# Reshaping a nanobody against an alkyl sulfatase C-terminal domain

The binder covers a mostly helical surface where leucine, isoleucine and alanine side chains lie among charged residues. This surface belongs to the target, an alkyl sulfatase C-terminal domain-containing protein from a Euryarchaeota archaeon.

Target sequence: MEIGEELRRTIEKFVGEVNNNERVQKLIRKWSSVVNIWGRDIDEGYILEVQNGKVISVRKAASKDDATVKVIGDTATLIRMFNGKEKIAHLYLDGVIETYGSERDQIVLDAIARLLWS

Starting nanobody, 119 residues: QVQLQESGGGLVQAGGSLRLSCAASGSTSSIYIVGWYRQAPGKLRELVAAIYNDGDTVYADSVKGRFTISRDNAKNTVYLQMNSLKAEDTAVYYCNAYAFEDDGLESYWGQGTQVTVSS

Backbone model:
């Protein structure tokens, strides 16, 4: 399996989990954002469009700057992170990934991940 | 719904120690994360350390091994133990909390406490 395809499948699985988890849905029901998840080693990424807590679309990103909220890292790291094997805040503070966006958006993303795999 | 009160700042010589306290009141059971931020004159505010409701902790590289964040749930207080202080640690330190509210995560800030490290 190509690593880019594994990233896509990982993101699609994550989106399904977000949309179907009651605890996550309660947390984010009034949250809307557009999030670019970008694999910098392959120059490929995916845009998650979130409206009122639901991820309503996943599309291939045109570039790393295709949204102002971004999670940028090596694709293998992103795969581990969106499968619950790594924590966003630890990776960010260790400089392994870059995160951009408001503090609120970044905390919400971290909270979603922690609620899914708690 | 959450109020934060910082204390413990002051003047200390390089190599010394201080312990900051962040006492939380109000709807404290809904707190998800408590963080310490600092801002030096002319610089952007930066995260120093944070502690999650599950006890996980994170630290900025510049303070690892010197600072320890901890929590006393009985007192609803988060501490930042700062050891081996350096002049570069001089800043206003702010306590921040995010709490689970009906409308998602809400942010709360303390007033800030000055830490000054003299050489």
């Amino acid at each position: 399996m190509e690593i880019g395809e594994e990233l896509r499948r990982t993101i699609e699985k994550f989106v399904g989990e977000v949309n179907n988890n009651e605890r996550v849905q309660k947390l984010i029901r009034k949250w809307s954002s557009v999030v670019n998840i970008w694999g910098r080693d392959i120059d490929e990424g995916y845009i998650l469009e979130v409206q009122n807590g639901k991820v309503i679309s996943v599309r291939k990103a045109a570039s790393k700057d295709d949204a102002t909220v971004k999670v940028i890292g090596d694709t293998a790291t992103l795969i581990r992170m969106f499968n619950g094997k790594e924590k966003i805040a630890h990776l960010y503070l260790d400089g392994v990934i870059e995160t951009y966006g408001s503090e609120r958006d970044q905390i919400v993303l971290d909270a979603i991940a922690r609620l899914l795999w708690s | 719904q959450v109020q934060l009160q910082e204390s413990g700042g002051g003047l200390v010589q390089a190599g010394g120690s201080l312990r900051l306290s962040c006492a939380a009141s109000g709807s404290t059971s809904s707190i998800y994360i408590v963080g310490w931020y600092r801002q030096a004159p002319g610089k952007l505010r930066e995260l120093v350390a944070a502690i999650y409701n599950d006890g996980d902790t994170v630290y900025a590289d510049s303070v690892k091994g010197r600072f320890t964040i901890s929590r006393d749930n009985a007192k609803n207080t988060v501490y930042l133990q700062m050891n081996s202080l350096k002049a570069e640690d001089t800043a206003v330190y702010y306590c921040n909390a995010y709490a689970f509210e009906d409308d998602g995560l809400e942010s709360y800030w303390g007033q800030g406490t000055q830490v000054t490290v003299s050489s």

Numbering runs sequentially along each chain and follows no antibody scheme. Of the nanobody's three binding loops, CDR1 lies over target I107, D110, A111 and R114, CDR2 spans target K87 to L93 as well as D110 and R114, and CDR3 reaches target L27, R29, K30, R104 and I107.

Every structure and outcome here is computed, not measured. Each mutant is made from the best design so far, the baseline, and compared with it.

## 1. Y52→P/Y98→L

For Y52→P/Y98→L, predicted affinity falls far below the baseline's. In the starting design, Y52 in CDR2 hydrogen-bonds to target D110 and lies against R114, while Y98 in CDR3 covers target R104 and I107. The mutant cannot be placed reliably on the target. Losing two rings may cost packing, and proline may distort CDR2.

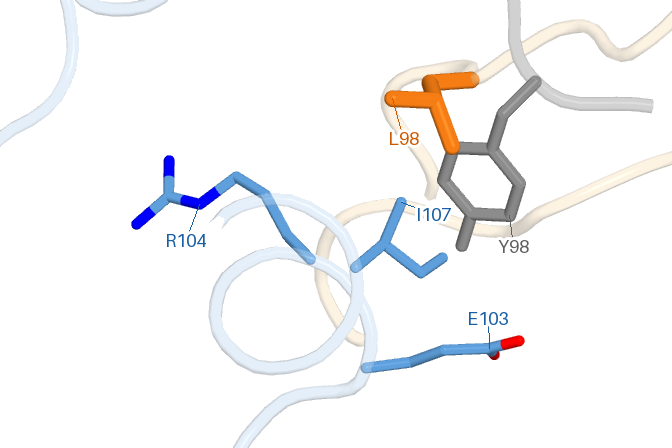
Y98→L beside target E103, R104 and I107, with the old side chain gray, the new one orange and target residues blue. Only one of the repeated predictions is pictured each time, with dashes for its possible hydrogen bonds; the description keeps to bonds found in a majority of the models.

## 2. D54→E/V58→H

Under D54→E/V58→H, modelled binding is far worse. Both sites are in CDR2: D54 only grazes target R114, whereas V58 nestles against target A89, H90 and L93. No dependable complex emerges. A polar ring may suit that largely nonpolar patch poorly, though the longer acid could also contribute.

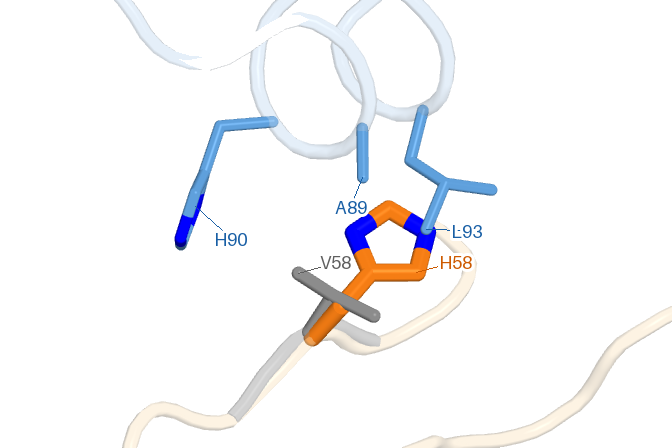
V58→H, laid onto the earlier design's pose, beside target A89, H90 and L93.

## 3. Y32→P/T57→I

If tested, Y32→P/T57→I is expected to come out far behind the baseline. Y32 in CDR1 hydrogen-bonds to target D110 and rests on A111 and R114, but proline keeps no lasting contact. Position 57 in CDR2 brushes target H90 with either side chain, so the lost ring is the likelier cause.

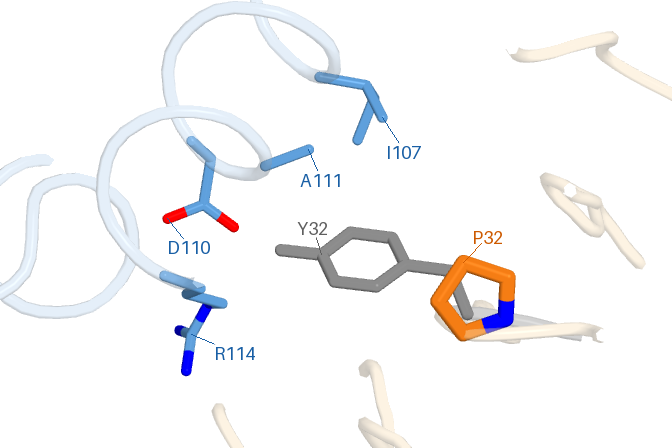
Y32→P beside target I107, D110, A111 and R114.

## 4. Y52→F/D56→S

Against the target, Y52→F/D56→S is predicted to perform far worse than the baseline. Phenylalanine lacks the hydroxyl that Y52 offers target D110. Serine lacks the charge with which D56 in CDR2, also hydrogen-bonded to target H90, pairs with target K87 and R114. The mutant's placement is uncertain, and either loss could be responsible.

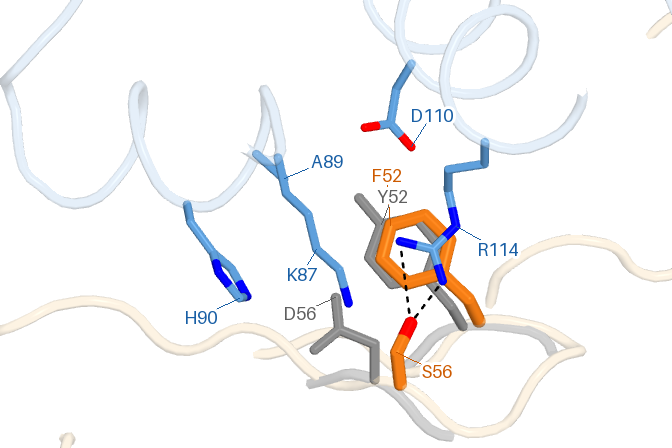
Y52→F/D56→S among target K87, A89, H90, D110 and R114.

## 5. V58→S/Y59→F

The computed interface of V58→S/Y59→F is likely worse than the baseline's. Serine trades valine's packing against target A89, H90 and L93 for a hydrogen bond to H90, and the backbone of binder T57 gains another to that histidine. Binder position 59 skims target L93 before and after. The new hydrogen bonds apparently do not repay the lost nonpolar contact.

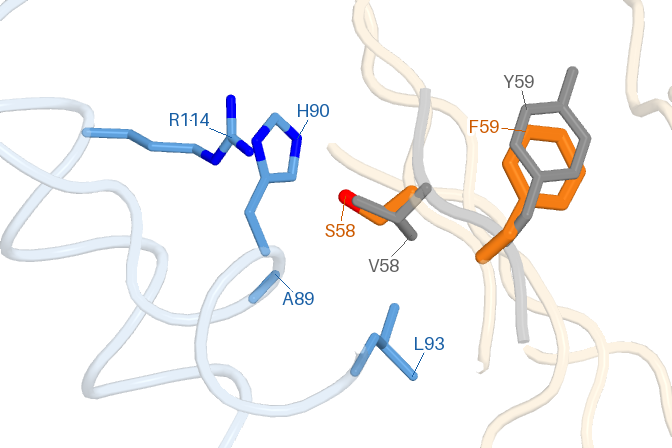
V58→S/Y59→F near target A89, H90, L93 and R114.

## 6. Y52→K/F100→Y

With Y52→K/F100→Y in place, the nanobody is predicted to bind far more weakly. Lysine replaces the ring lying on target D110 and R114, bringing positive charge near the arginine. In CDR3, F100 gains a hydroxyl where it meets target L27. Either could be unfavorable, but there is no trustworthy pose to inspect.

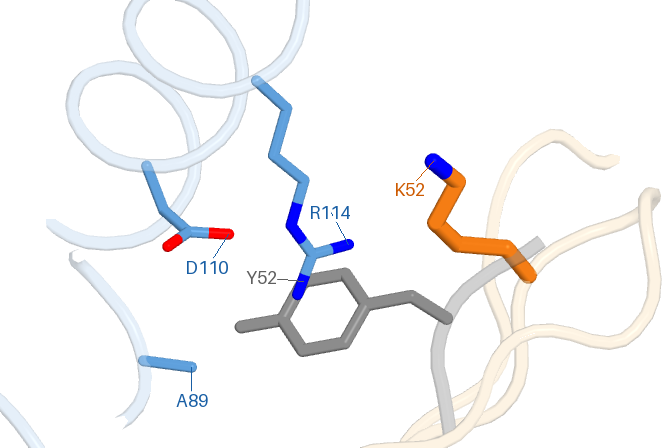
Y52→K beside target A89, D110 and R114.

## 7. Y32→F/D56→S

For Y32→F/D56→S, predicted affinity drops steeply. The substitutions remove the hydroxyl of binder Y32, a hydrogen-bond partner of target D110, and the charge that links binder D56 to target K87 and R114. The mutant has no convincing placement, and this pair alone cannot tell us which loss matters.

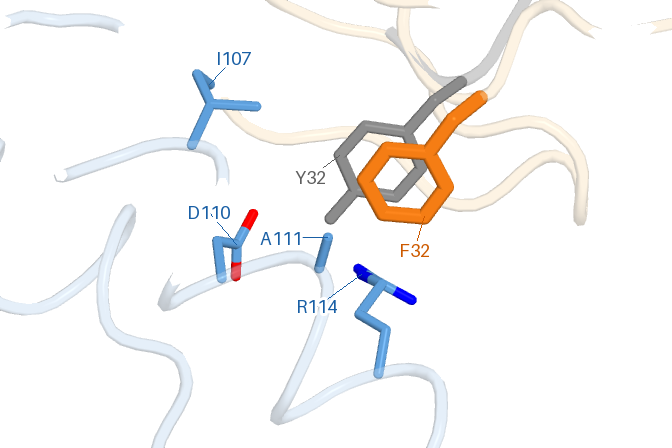
Y32→F beside target I107, D110, A111 and R114.

## 8. Y32→F/I33→V

Under Y32→F/I33→V, modelled binding is better, and the mutant becomes the baseline. F32 keeps the packing against target A111 and R114 without the hydrogen bond to D110, while its shortened CDR1 neighbor V33 loses steady contact with target I107. These contacts do not explain the gain. They do suggest that the hydroxyl is dispensable, casting suspicion on D56→S in the previous mutant.

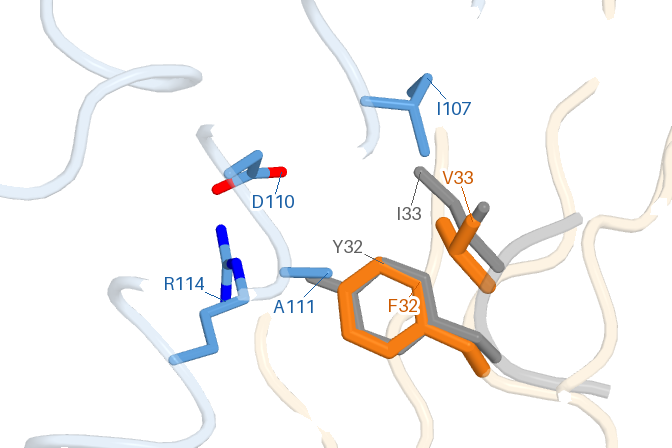
Y32→F/I33→V near target I107, D110, A111 and R114.

## 9. Y52→S/E106→D

In a test, Y52→S/E106→D would be expected to trail the baseline by a wide margin. Serine is probably too short to replace Y52 against target D110 and R114. E106 in CDR3 has only a glancing contact with target R104, making it the weaker suspect, although the mutant's own contacts are unresolved.

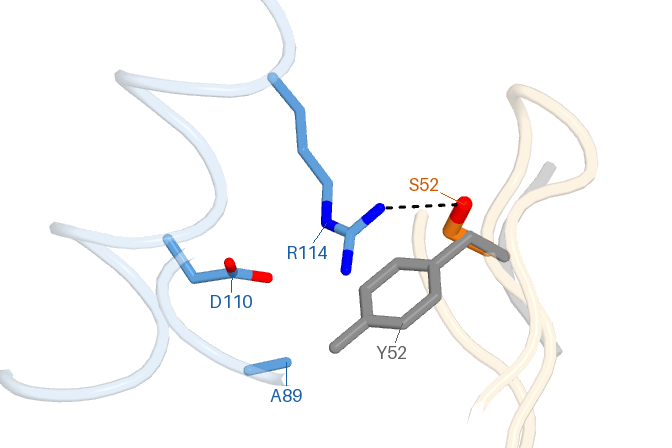
Y52→S beside target A89, D110 and R114.

## 10. D54→E/V58→F

Against the target, D54→E/V58→F performs far worse in the prediction. In the current baseline, binder D54 forms a salt bridge with target R114, which an extra methylene could misalign. Phenylalanine may also be too bulky for valine's place against target A89, H90 and L93. Without a reliable complex, both explanations remain open.

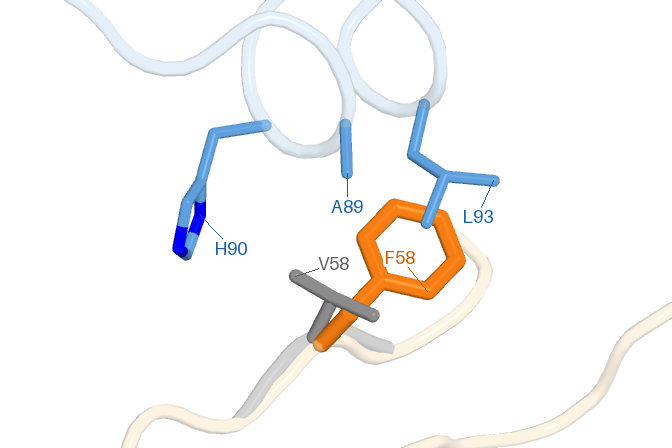
V58→F, laid onto the earlier design's pose, beside target A89, H90 and L93.

## 11. D54→V/E106→K

The modelled interface of D54→V/E106→K is likely far poorer than the baseline's. Valine cannot keep the salt bridge to target R114, and lysine puts a positive charge near target R104. No clear binding arrangement is found. Removing acids opposite two arginines plausibly spoils the charge match.

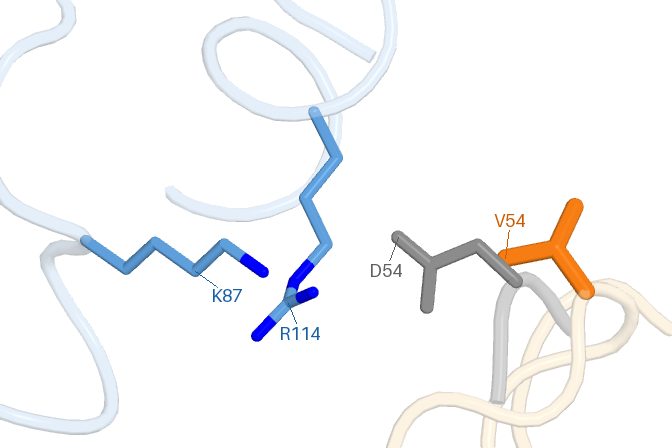
D54→V near target K87 and R114.

## 12. S30→D/V58→I

With S30→D/V58→I in place, the nanobody is predicted to bind better, and both substitutions join the baseline. I58 meets the same target residues as valine, A89, H90 and L93, and its extra carbon may fill the space more snugly. Position 30 in CDR1 makes no stable contact either way, though its new charge could act at a distance.

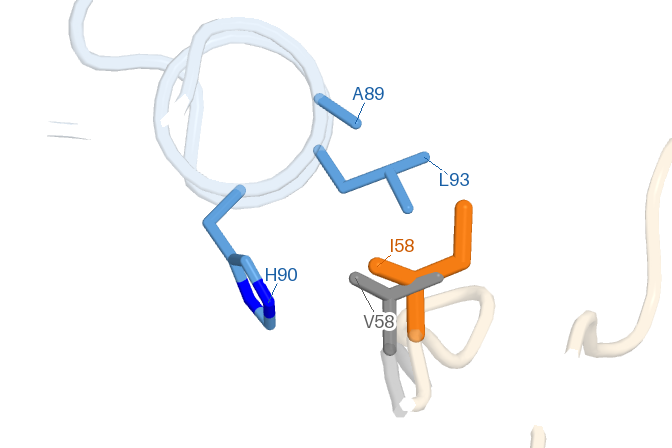
V58→I against target A89, H90 and L93.

## 13. F32→G/D56→S

For F32→G/D56→S, computed affinity falls sharply. Glycine removes the ring that now lies across target I107, A111 and R114, and may loosen CDR1. Serine replaces an aspartate that touches target K87, hydrogen-bonds to H90 and pairs with R114. With both sites disturbed, the mutant finds no well-defined position.

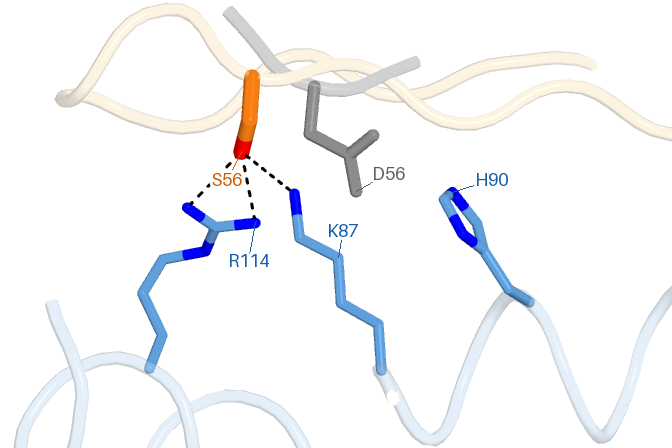
D56→S beside target K87, H90 and R114.

## 14. F32→H/D56→S

Under F32→H/D56→S, predicted binding is far worse. Histidine offers a ring to target I107, A111 and R114, but a smaller, more polar one, and no credible pose results. Serine again cannot form the salt bridge to target R114, so this says little about histidine alone.

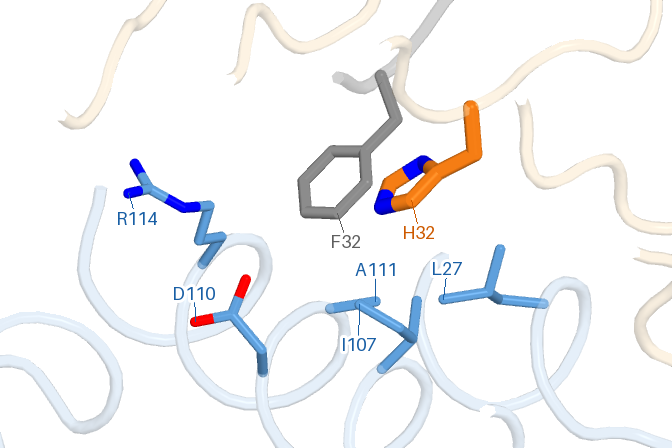
F32→H among target L27, I107, D110, A111 and R114.

## 15. Y98→S/D102→A

If tested, Y98→S/D102→A is expected to finish behind the baseline. Y98 presses against target I107, which serine scarcely reaches, while CDR3 position 102 only grazes target K26 in either form.

Elsewhere, binder D56 and E106 gain salt bridges to target K87 and K30 respectively, and binder L105 gains a backbone hydrogen bond to target L27. Binder D54 loses its bridge to target R114, and binder I58 leaves target A89. The losses seem to outweigh the new polar contacts.

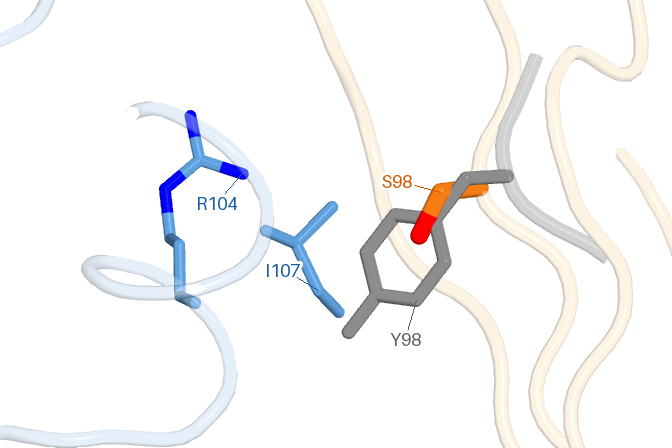
Y98→S beside target R104 and I107.

## 16. S29→D/Y98→W

Against the target, S29→D/Y98→W is predicted to outperform the baseline, and both substitutions are kept. Where tyrosine rests on target I107 alone, tryptophan also covers E103 and R104, probably lying along the nonpolar stems of those charged side chains. Position 29 in CDR1 has no persistent contact before or after. The larger ring is the likelier source of the gain, but is not tested alone.

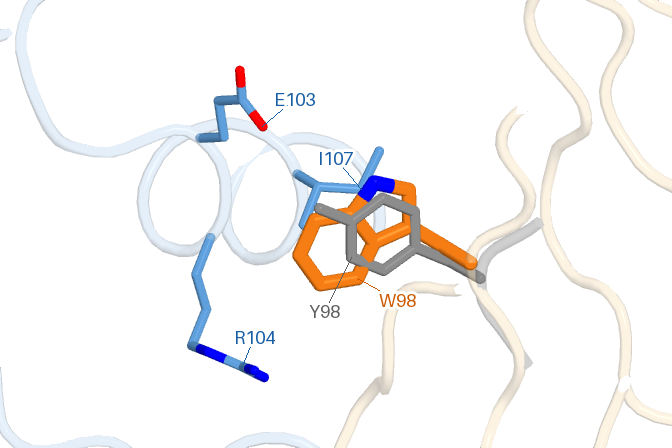
Y98→W against target E103, R104 and I107.

## 17. D56→T/W98→Y

The predicted interface of D56→T/W98→Y is likely much worse than the baseline's. Tyrosine gives up the broad ring covering target E103, R104 and I107, and threonine removes the charge beside target K87, H90 and R114. The mutant cannot be positioned with confidence. Since earlier baselines tolerate Y98, D56→T is the stronger suspect.

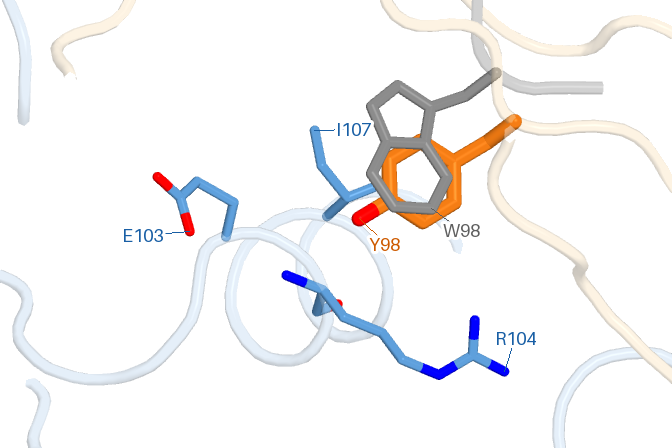
W98→Y beside target E103, R104 and I107.

## 18. F32→I/Y52→E

With F32→I/Y52→E in place, the nanobody is expected to bind far less well. Isoleucine replaces the flat ring on target I107, A111 and R114, while glutamate puts an acid where tyrosine hydrogen-bonds to target D110. Poorer packing and charge repulsion are both plausible, though the modelled complex is too uncertain to show either.

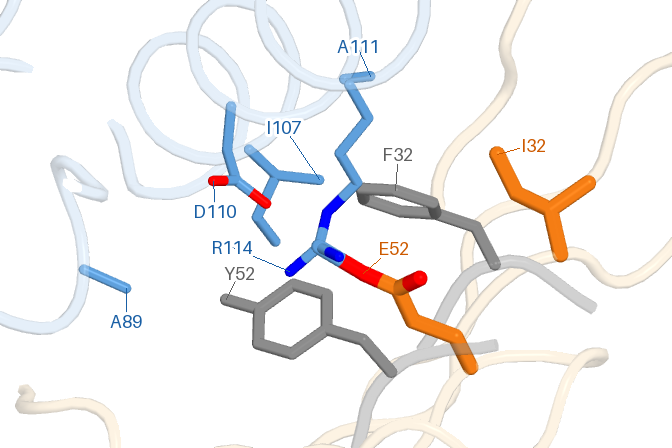
F32→I/Y52→E among target A89, I107, D110, A111 and R114.

## What this target wants from a binder

The best design is mutant 16, carrying S29→D/S30→D/Y32→F/I33→V/V58→I/Y98→W. It is predicted to bind far better than the starting nanobody, with a confidently modelled interface.

Final sequence: QVQLQESGGGLVQAGGSLRLSCAASGSTDDIFVVGWYRQAPGKLRELVAAIYNDGDTIYADSVKGRFTISRDNAKNTVYLQMNSLKAEDTAVYYCNAWAFEDDGLESYWGQGTQVTVSS

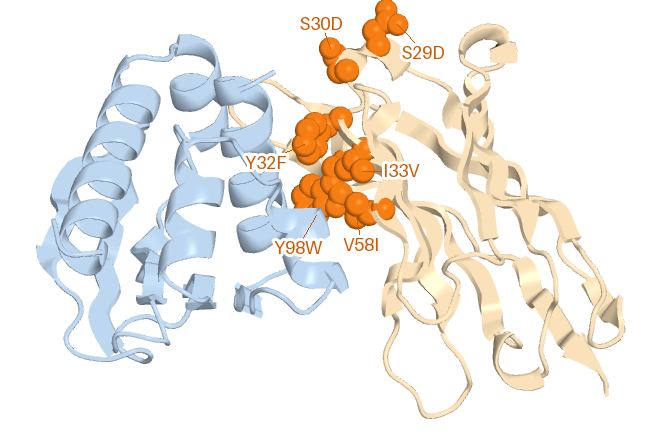
The final complex, with the target pale blue, the binder pale orange and side chains that differ from the start as orange spheres.

The predictions favor well-fitted nonpolar side chains at three binder positions: phenylalanine at 32 over target I107, A111 and R114; isoleucine at 58 against target A89, H90 and L93; and tryptophan at 98 across target E103, R104 and I107. Each arrives with a second substitution, so its individual benefit is inferred. Binder F100 and L105 extend the packing to target L27, and framework R45 and K64 form salt bridges with target E103 and D94 respectively.

They also favor keeping the CDR2 cluster around target R114. Binder Y52 lies against it and hydrogen-bonds to target D110, while binder D54 and D56 pair with its charge. Every mutant that alters one of these three is predicted to be far worse, though each carries another change too.

The predictions argue against removing those acids, replacing Y52, giving up the rings at binder positions 32 and 98, or putting a polar or aromatic side chain at 58. On this surface, they favor preserving close packing over trading it for extra hydrogen bonds.